# Mutating a nanobody against a urease-associated protein

The target is a urease-associated protein, or possibly one domain of it: MLALRPNCEYCDRDLPPDSPDARICSYECTFCADCVETVLFDVCPNCGGGFVPRPIRPSTERRPGVSLARQPASDERVRLKYGRSEVAAFVRAVRDIPPQAGSASRRAPAISPTGRDESSRAARAAAE

The starting binder is a nanobody: EVQLVESGGGLVQAGGSLRLSCVASGIDVEKYEIAWYRQPPGNERDWVATIIRDHPNYADSVKGRFTVSRDNAKNTLYLQMNSLEPEDTATYYCWDSRYDIWGQGTLVTVSS

Computed backbone of the complex, before any changes:
Amino acid sequence: MLALRPNCEYCDRDLPPDSPDARICSYECTFCADCVETVLFDVCPNCGGGFVPRPIRPSTERRPGVSLARQPASDERVRLKYGRSEVAAFVRAVRDIPPQAGSASRRAPAISPTGRDESSRAARAAAE
Amino acid sequence: EVQLVESGGGLVQAGGSLRLSCVASGIDVEKYEIAWYRQPPGNERDWVATIIRDHPNYADSVKGRFTVSRDNAKNTLYLQMNSLEPEDTATYYCWDSRYDIWGQGTLVTVSS
């Protein structure tokens, strides 16, 4: 059963069960539309897949035994385990967006969409 | 080419205030995440604040004291820092999530 998560994993914004702004990936990770559009560019940082709008569970019992009251939303807040730079590097690698030349934070050119981006590897090592 | 330029750092007494600016070029501050980080002396960079569309978000250590905002006409992100403490001493950076670009940083020193 789909868990209706209470928040965006990236920015921690509240996403109540009836929010039109919640998005889910194939593993049911939950993000807000603004993060999906402006940060993630339709790439889930947990699985690398895309997103769809989260369906709304009706509050009224239109069929016996099924409603938001009978199957409540989750209250478990989940936060993304990756740092912001690590997420950016992963998203860029999946989208094949090359690093900008001349940047102060510049690294050696990323190995394209094989998932072997230096930023992702470096940030992951630091986080672990 | 994307560039981020921080300014407004300096020396301030504990309890004081500073306003930092991050002027962006080559990237639209309204359409993409640009965030504030800080690096205390001898430590790693820590996330401080971001604004995504109209939603600000803050690290617990700065909530209620710092305010992030943006001026879309000037393509500029601001960090208003109030009630500064010696622990806020750091080089403050802005960072763009789209291209993973950092600014040069601006030093903030809070003396007791």
């Amino acid at each position: 059963m789909l868990a209706l998560r209470p928040n965006c994993e990236y920015c921690d914004r509240d996403l109540p069960p009836d929010s039109p702004d919640a998005r889910i990936c194939s593993y049911e990770c939950t993000f807000c539309a603004d993060c999906v559009e402006t940060v993630l560019f339709d790439v889930c940082p947990n699985c690398g897949g895309g997103f769809v709008p989260r369906p709304i569970r009706p509050s009224t019992e239109r069929r016996p035994g099924v409603s938001l009251a009978r199957q409540p939303a989750s209250d478990e807040r989940v936060r993304l385990k990756y740092g912001r730079s690590e997420v950016a590097a992963f998203v860029r690698a999946v989208r094949d967006i090359p690093p900008q030349a001349g940047s102060a934070s510049r690294r050696a050119p990323a190995i394209s969409p094989t998932g072997r981006d230096e930023s992702s590897r470096a940030a992951r090592a630091a986080a672990e | 080419e994307v560039q981020l330029v921080e300014s407004g750092g300096g020396l301030v007494q504990a309890g004081g205030s500073l306003r930092l600016s991050c002027v962006a070029s080559g990237i639209d501050v309204e359409k993409y995440e640009i965030a504030w980080y800080r690096q205390p002396p001898g430590n790693e960079r820590d996330w401080v604040a971001t604004i995504i569309r109209d939603h600000p978000n803050y690290a617990d250590s700065v909530k209620g004291r710092f305010t992030v905002s943006r001026d879309n006409a000037k393509n500029t992100l601001y960090l208003q820092m109030n009630s500064l403490e010696p622990e806020d001493t750091a080089t403050y950076y802005c960072w763009d999530s789209r291209y993973d670009i950092w600014g040069q940083g601006t030093l903030v020193t809070v003396s007791s």

The site combines helical target residues, including Asp34, Glu37, Thr38, Val39 and Arg84, with loop residues Tyr10, Cys11, Arg13 and Phe41. Numbering is sequential along each chain. All structures and outcomes are model predictions, so experiments might show otherwise.

Each variant is made from, and compared with, the reference: the best design so far.

## 1. H55Y+R98W

The predicted effect of H55Y+R98W is an increase in binding. In CDR2, Tyr55 keeps histidine's contact with target Arg13 and adds Cys11. In CDR3, Trp98 retains target Phe41 and reaches Val91 and Arg95. The pose shifts, releasing target Gln100. Larger aromatic surfaces plausibly improve packing, although neither mutation can be credited alone. Both are carried forward.

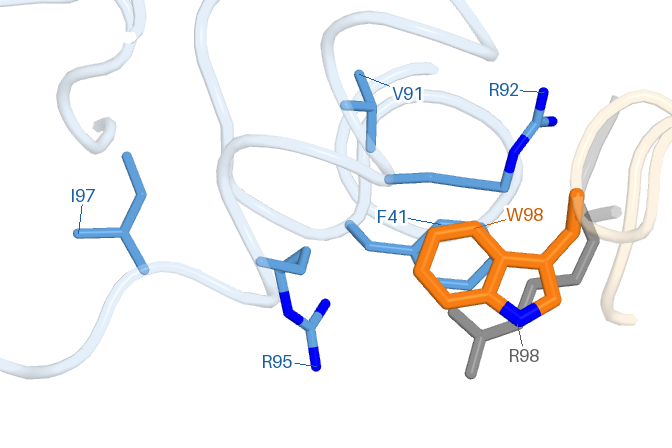
R98W near target Phe41, Val91 and Arg95, with the old side chain gray, the new one orange and target residues blue. Dashes in these pictures mark polar contacts in a single prediction; a bond that most other predictions lack is treated as absent in the text.

## 2. I52L+Y55R

The I52L+Y55R interaction is predicted to be far weaker than the reference's. Ile52, in CDR2, lay against target Tyr10, Asp34, Cys35 and Val39; in the shifted pose, leucine touches only Cys11. Arg55 forms a salt bridge with target Asp34 but sits near the like-charged Arg13. Lost packing and repulsion may both contribute.

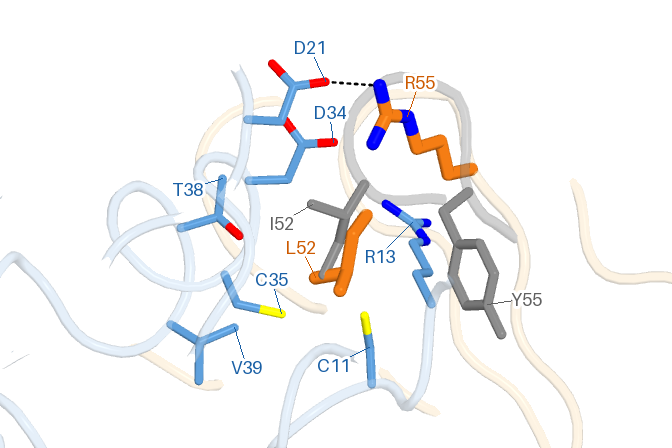
I52L+Y55R near target Cys11, Arg13, Asp34 and Val39.

## 3. E33H+T50Y+Y55W

Compared with the reference, E33H+T50Y+Y55W shows a large predicted loss of affinity. In CDR1, His33 preserves glutamate's hydrogen bond to target Tyr10 but loses the salt bridge to Arg84. Tyr50 adds packing on target Tyr10, Cys11 and Arg84, while Trp55 loses Cys11. The added bulk apparently cannot compensate.

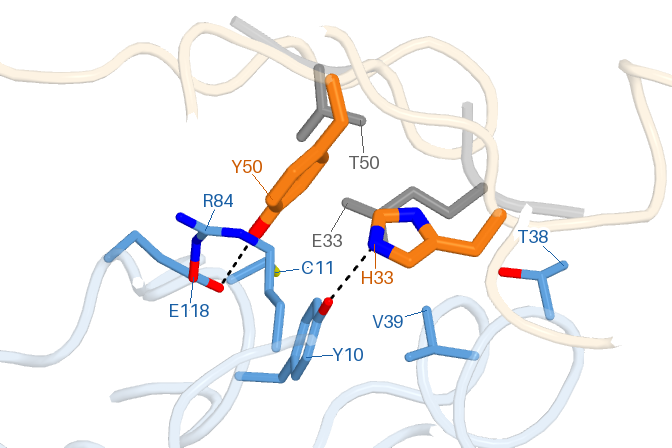
E33H+T50Y near target Tyr10, Cys11 and Arg84.

## 4. I52P

The binder bearing I52P is expected to hold the target less well than the reference. Proline keeps only target Cys35, giving up Tyr10, Asp34, Val39 and a backbone hydrogen bond to Arg13. Its short, rigid ring probably cannot fill isoleucine's space.

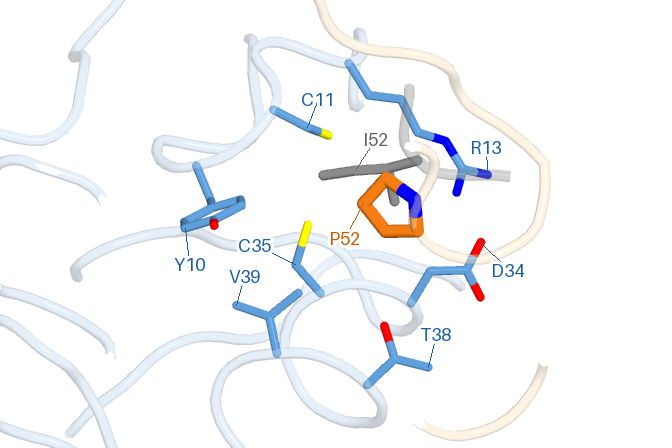
I52P near target Tyr10, Cys35 and Val39.

## 5. D100N

For D100N, the computed verdict is a roughly equivalent binder. Asp100, in CDR3, formed a salt bridge with target Arg92. As the pose shifts, neutral asparagine instead hydrogen-bonds to target Ser85 and rests against Ala88. The exchange appears about even, and the reference stays.

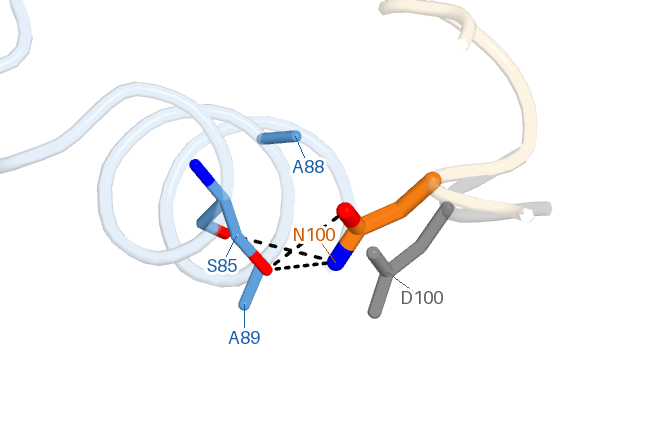
D100N near target Ser85 and Ala88, with the old binder laid onto the new pose.

## 6. I52N

With I52N, predicted binding decreases. Asparagine keeps target Asp34 and hydrogen-bonds to Thr38, but leaves Tyr10, Cys35 and Val39. A polar bond seems a poor substitute for close packing on this largely hydrophobic patch.

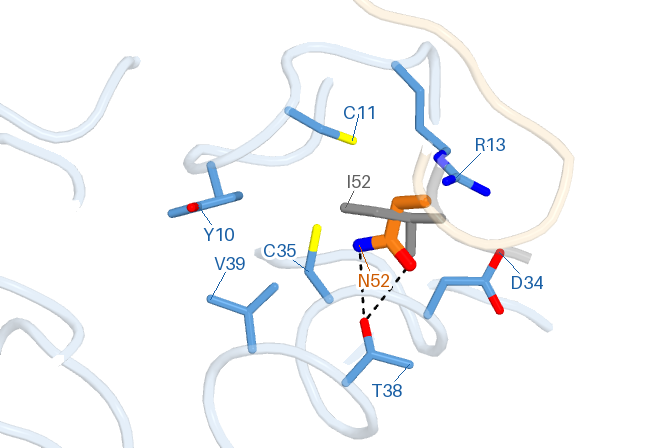
I52N near target Asp34, Thr38 and Val39.

## 7. I52T+Y55L+N57S

The I52T+Y55L+N57S interaction loses much of its predicted strength against the reference. No reliable pose emerges, so the new contacts are unknown. All three CDR2 side chains shrink, including Asn57, which hydrogen-bonded to the backbone of target Cys11.

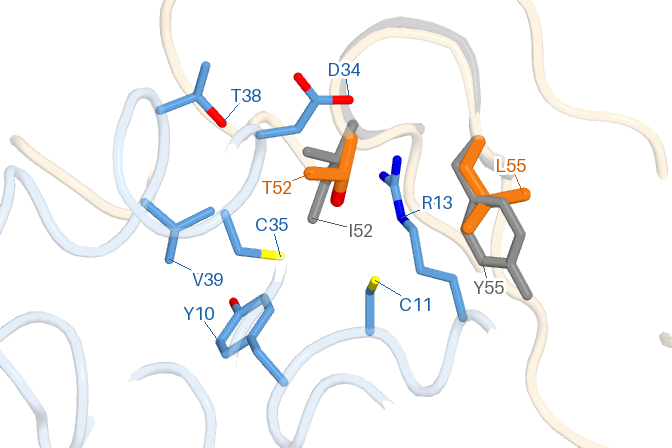
I52T+Y55L near target Tyr10, Cys11 and Arg13, with the variant laid onto the earlier pose.

## 8. E33F+R53K+Y55R

Relative to the reference, E33F+R53K+Y55R shows a steep drop in computed affinity. Its placement is uncertain. Phenylalanine cannot reproduce Glu33's salt bridge with target Arg84, and lysine may not match the way Arg53, in CDR2, bridged both target Asp34 and Glu37. Position 55 also loses its ring.

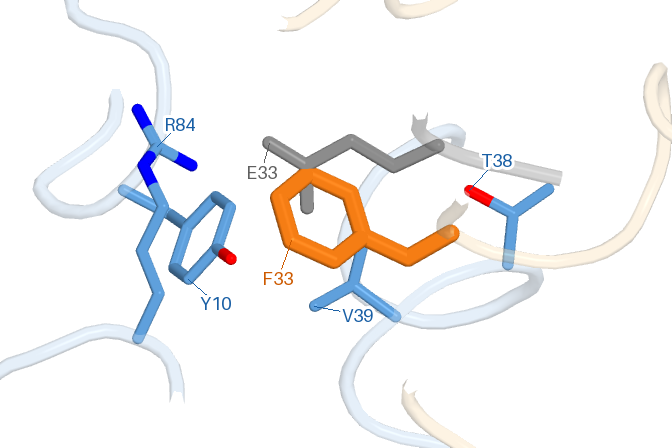
E33F near target Tyr10, Val39 and Arg84.

## 9. R53K+Y55V+S97E

The binder bearing R53K+Y55V+S97E is predicted to bind far worse than the reference, again without a dependable pose. Valine offers less surface than tyrosine, and glutamate adds charge in CDR3, where Ser97's backbone bonded to target Arg92. Lysine's share of the loss remains unknown.

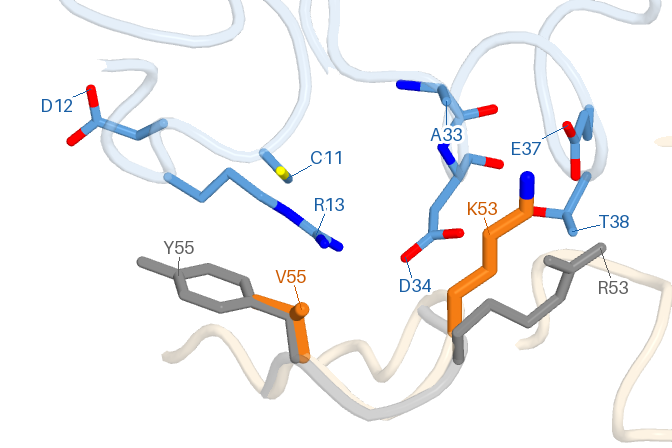
R53K+Y55V near target Arg13, Asp34 and Glu37, with the variant laid onto the earlier pose.

## 10. Y32F+Y99T

The modelled verdict on Y32F+Y99T is a binder about equal to the reference. In CDR1, Phe32 lies against target Phe41 as tyrosine did, suggesting that the hydroxyl is dispensable. Position 99, in CDR3, has no lasting target contact either way. Neither mutation is kept.

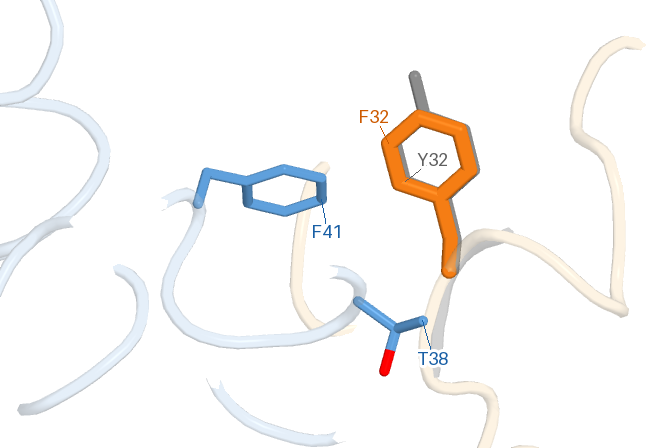
Y32F near target Thr38 and Phe41, with the old binder laid onto the new pose.

## 11. Y32F+T50S+D100N

For Y32F+T50S+D100N, predicted binding increases. The pose shifts, and Phe32 now reaches target Ile111 and Pro113 as well as Phe41, while binder Asp28 engages Pro113 and Thr114. Ser50, like threonine, only grazes target Arg84. Asn100 again trades target Arg92 for Ser85 and Ala88.

Engaging the target's Ile111–Thr114 loop may explain the gain. Y32F and D100N each appeared in neutral variants, but T50S is never tested alone, so the credit belongs to the combination. It becomes the reference.

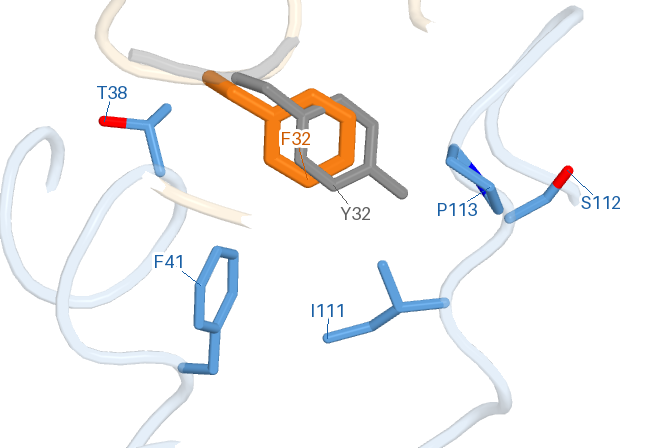
Y32F near target Phe41, Ile111 and Pro113, with the old binder laid onto the new pose.

## 12. I52Y+Y55F

The I52Y+Y55F interaction is expected to be much weaker than the reference's. The binder cannot be placed with confidence. Tyrosine may be too bulky for the space by target Tyr10 and Val39, though the loss of Tyr55's hydroxyl could also matter.

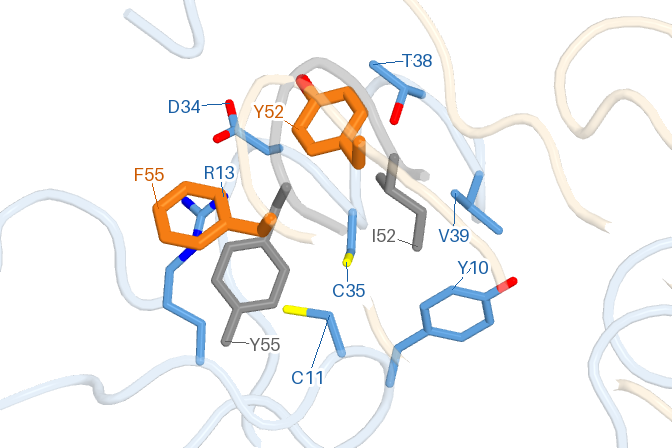
I52Y+Y55F near target Tyr10, Arg13 and Val39.

## 13. Y99T

Compared with the reference, Y99T shows essentially no change in predicted affinity. Tyr99 now rests on target Pro113, whereas threonine merely brushes Arg92. That ring contact seems to contribute little, and the reference stays.

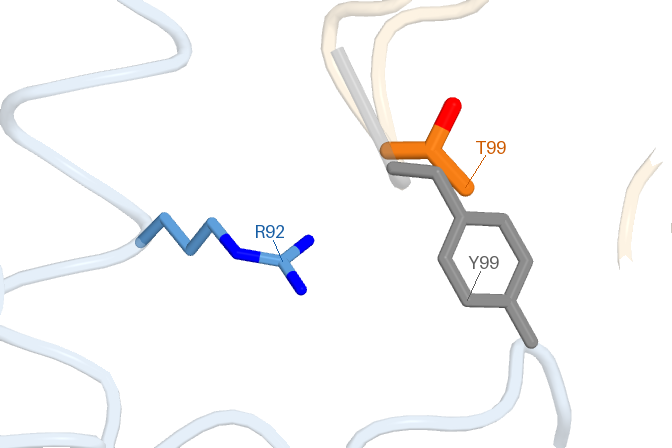
Y99T near target Arg92, with the old binder laid onto the new pose.

## 14. I27V+S97P

The binder bearing I27V+S97P is modelled as binding less tightly than the reference. In CDR1, Val27 loses isoleucine's faint touch on target Pro113 and Thr114. Pro97 meets target Arg84 but cannot make serine's hydrogen bond to the Thr38 backbone. The pose shifts and binder Asp28 leaves the target loop, a possible further cost.

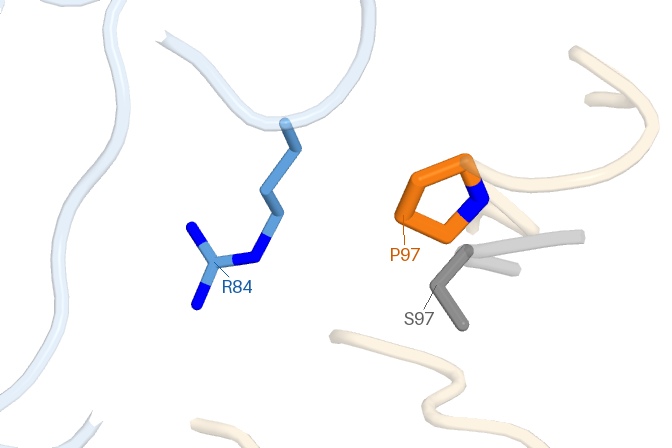
S97P near target Arg84, with the old binder laid onto the new pose.

## 15. F32L+S50T

For F32L+S50T, the computed verdict is a severely impaired binder. Leu32 only skims target Thr38 and Phe41, losing Ile111 and Pro113, and binder Asp28 also lets go of that loop. Position 50 stays marginal to target Arg84. The missing ring is a plausible cause, but the mutations are not separated.

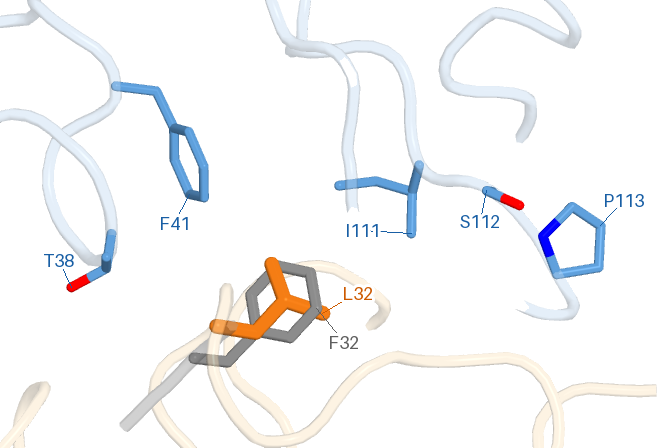
F32L near target Phe41, Ile111 and Pro113.

## 16. W95Y+W98Q

With W95Y+W98Q, predicted binding falls. In CDR3, Tyr95 exchanges tryptophan's packing on target Arg84, Ser85 and Ala88 for a hydrogen bond to Arg92. Gln98 keeps target Phe41 but loses Arg95, Ile111 and Pro113. The new polar contacts apparently fail to replace two broad indole rings.

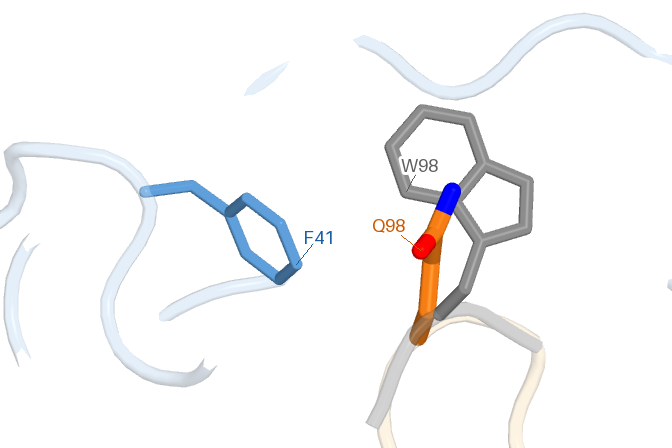
W98Q near target Phe41, with the old binder laid onto the new pose.

## 17. F32Y+Y55H+W98Y

The F32Y+Y55H+W98Y interaction loses predicted strength against the reference. Tyr32 and Tyr98 both retain target Phe41 but miss Ile111 and Pro113. His55 hydrogen-bonds to target Arg13 but loses Cys11. All three remain aromatic, which suggests that ring size and polarity matter too.

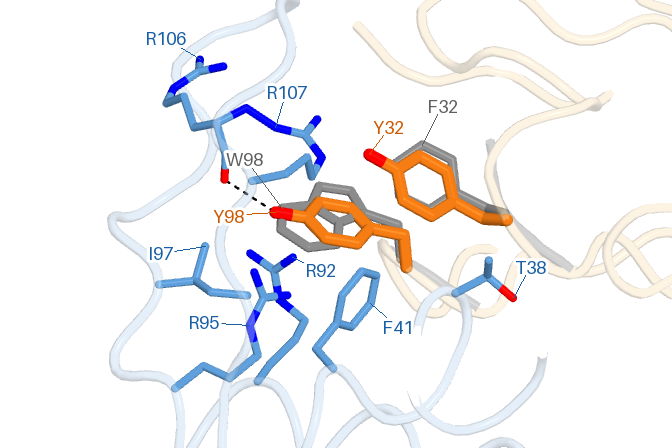
W98Y+F32Y near target Phe41, Arg92 and Arg95, with the old binder laid onto the new pose.

## 18. E33I

Relative to the reference, E33I shows a large loss of predicted affinity, and no trustworthy pose is found. Isoleucine can make neither glutamate's hydrogen bond to target Tyr10 nor its salt bridge to Arg84. This single mutation points to the carboxylate as an anchor, consistent with the histidine and phenylalanine variants.

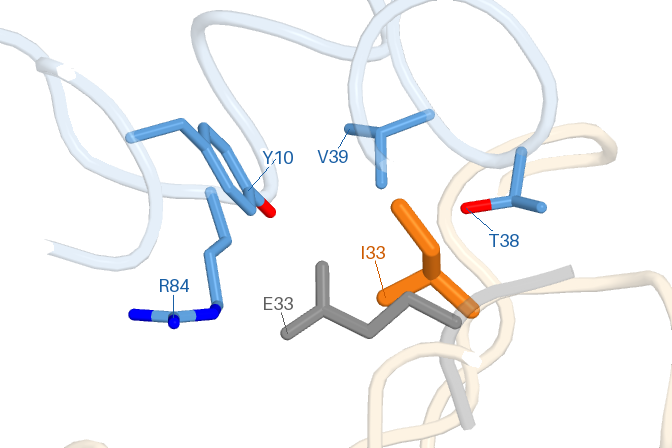
E33I near target Tyr10 and Arg84, with the variant laid onto the earlier pose.

## 19. I34M

The binder bearing I34M is predicted to hold the target better than the reference. Neither side chain at this CDR1 position makes lasting contact with the target. Elsewhere, binder Trp102 replaces Trp95 against target Ser85, and packing is lost at binder Glu33 and Ile52. These contacts do not explain the gain. The mutation is kept.

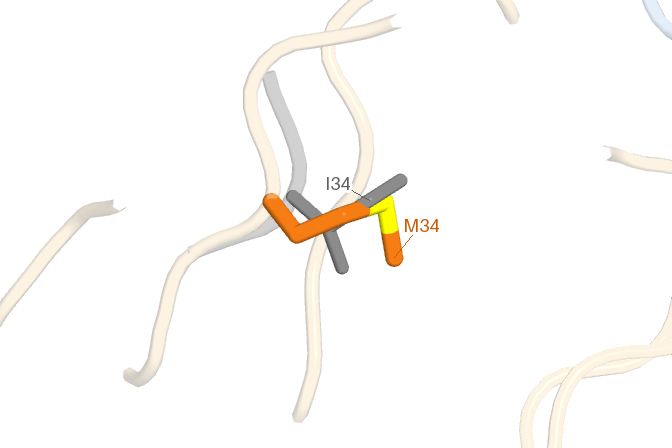
I34M, with no target residue close enough to draw.

## The resulting design

The best design carries Y32F+I34M+T50S+H55Y+R98W+D100N. It is predicted to bind far better than the start, with a confidently modelled interface.

Its sequence is: EVQLVESGGGLVQAGGSLRLSCVASGIDVEKFEMAWYRQPPGNERDWVASIIRDYPNYADSVKGRFTVSRDNAKNTLYLQMNSLEPEDTATYYCWDSWYNIWGQGTLVTVSS

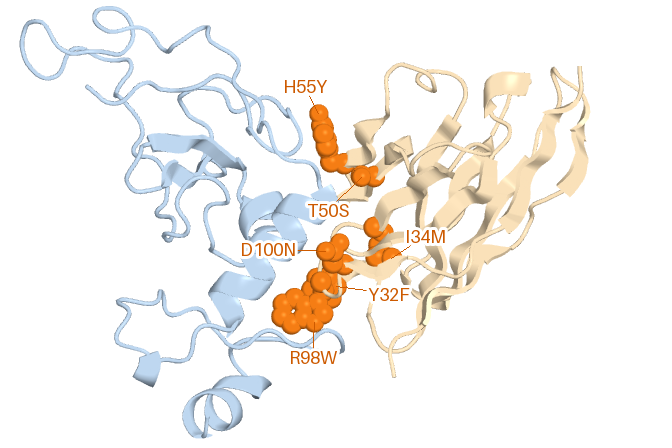
The final complex, with the target pale blue, the binder pale orange and side chains that differ from the start as orange spheres.

## What this target wants

The predictions most clearly favor two binder residues: acidic Glu33, linking target Tyr10 and Arg84, and hydrophobic Ile52, fitted against Tyr10, Asp34 and Val39.

Evidence from combined mutations also favors Phe32 and Trp98 against target Phe41, Ile111 and Pro113; Tyr55 against Cys11 and Arg13; Arg53 facing Asp34 and Glu37; and Trp95 on Arg84. Small polar side chains suit binder positions 50, 97 and 100 in this setting. Binder Met34 is favored for reasons that remain unclear, while position 99 tolerates a smaller residue.

The predictions argue against removing the binder's charge at 33, reshaping its side chain at 52, putting a positive charge beside target Arg13, or trading broad aromatic packing for isolated hydrogen bonds.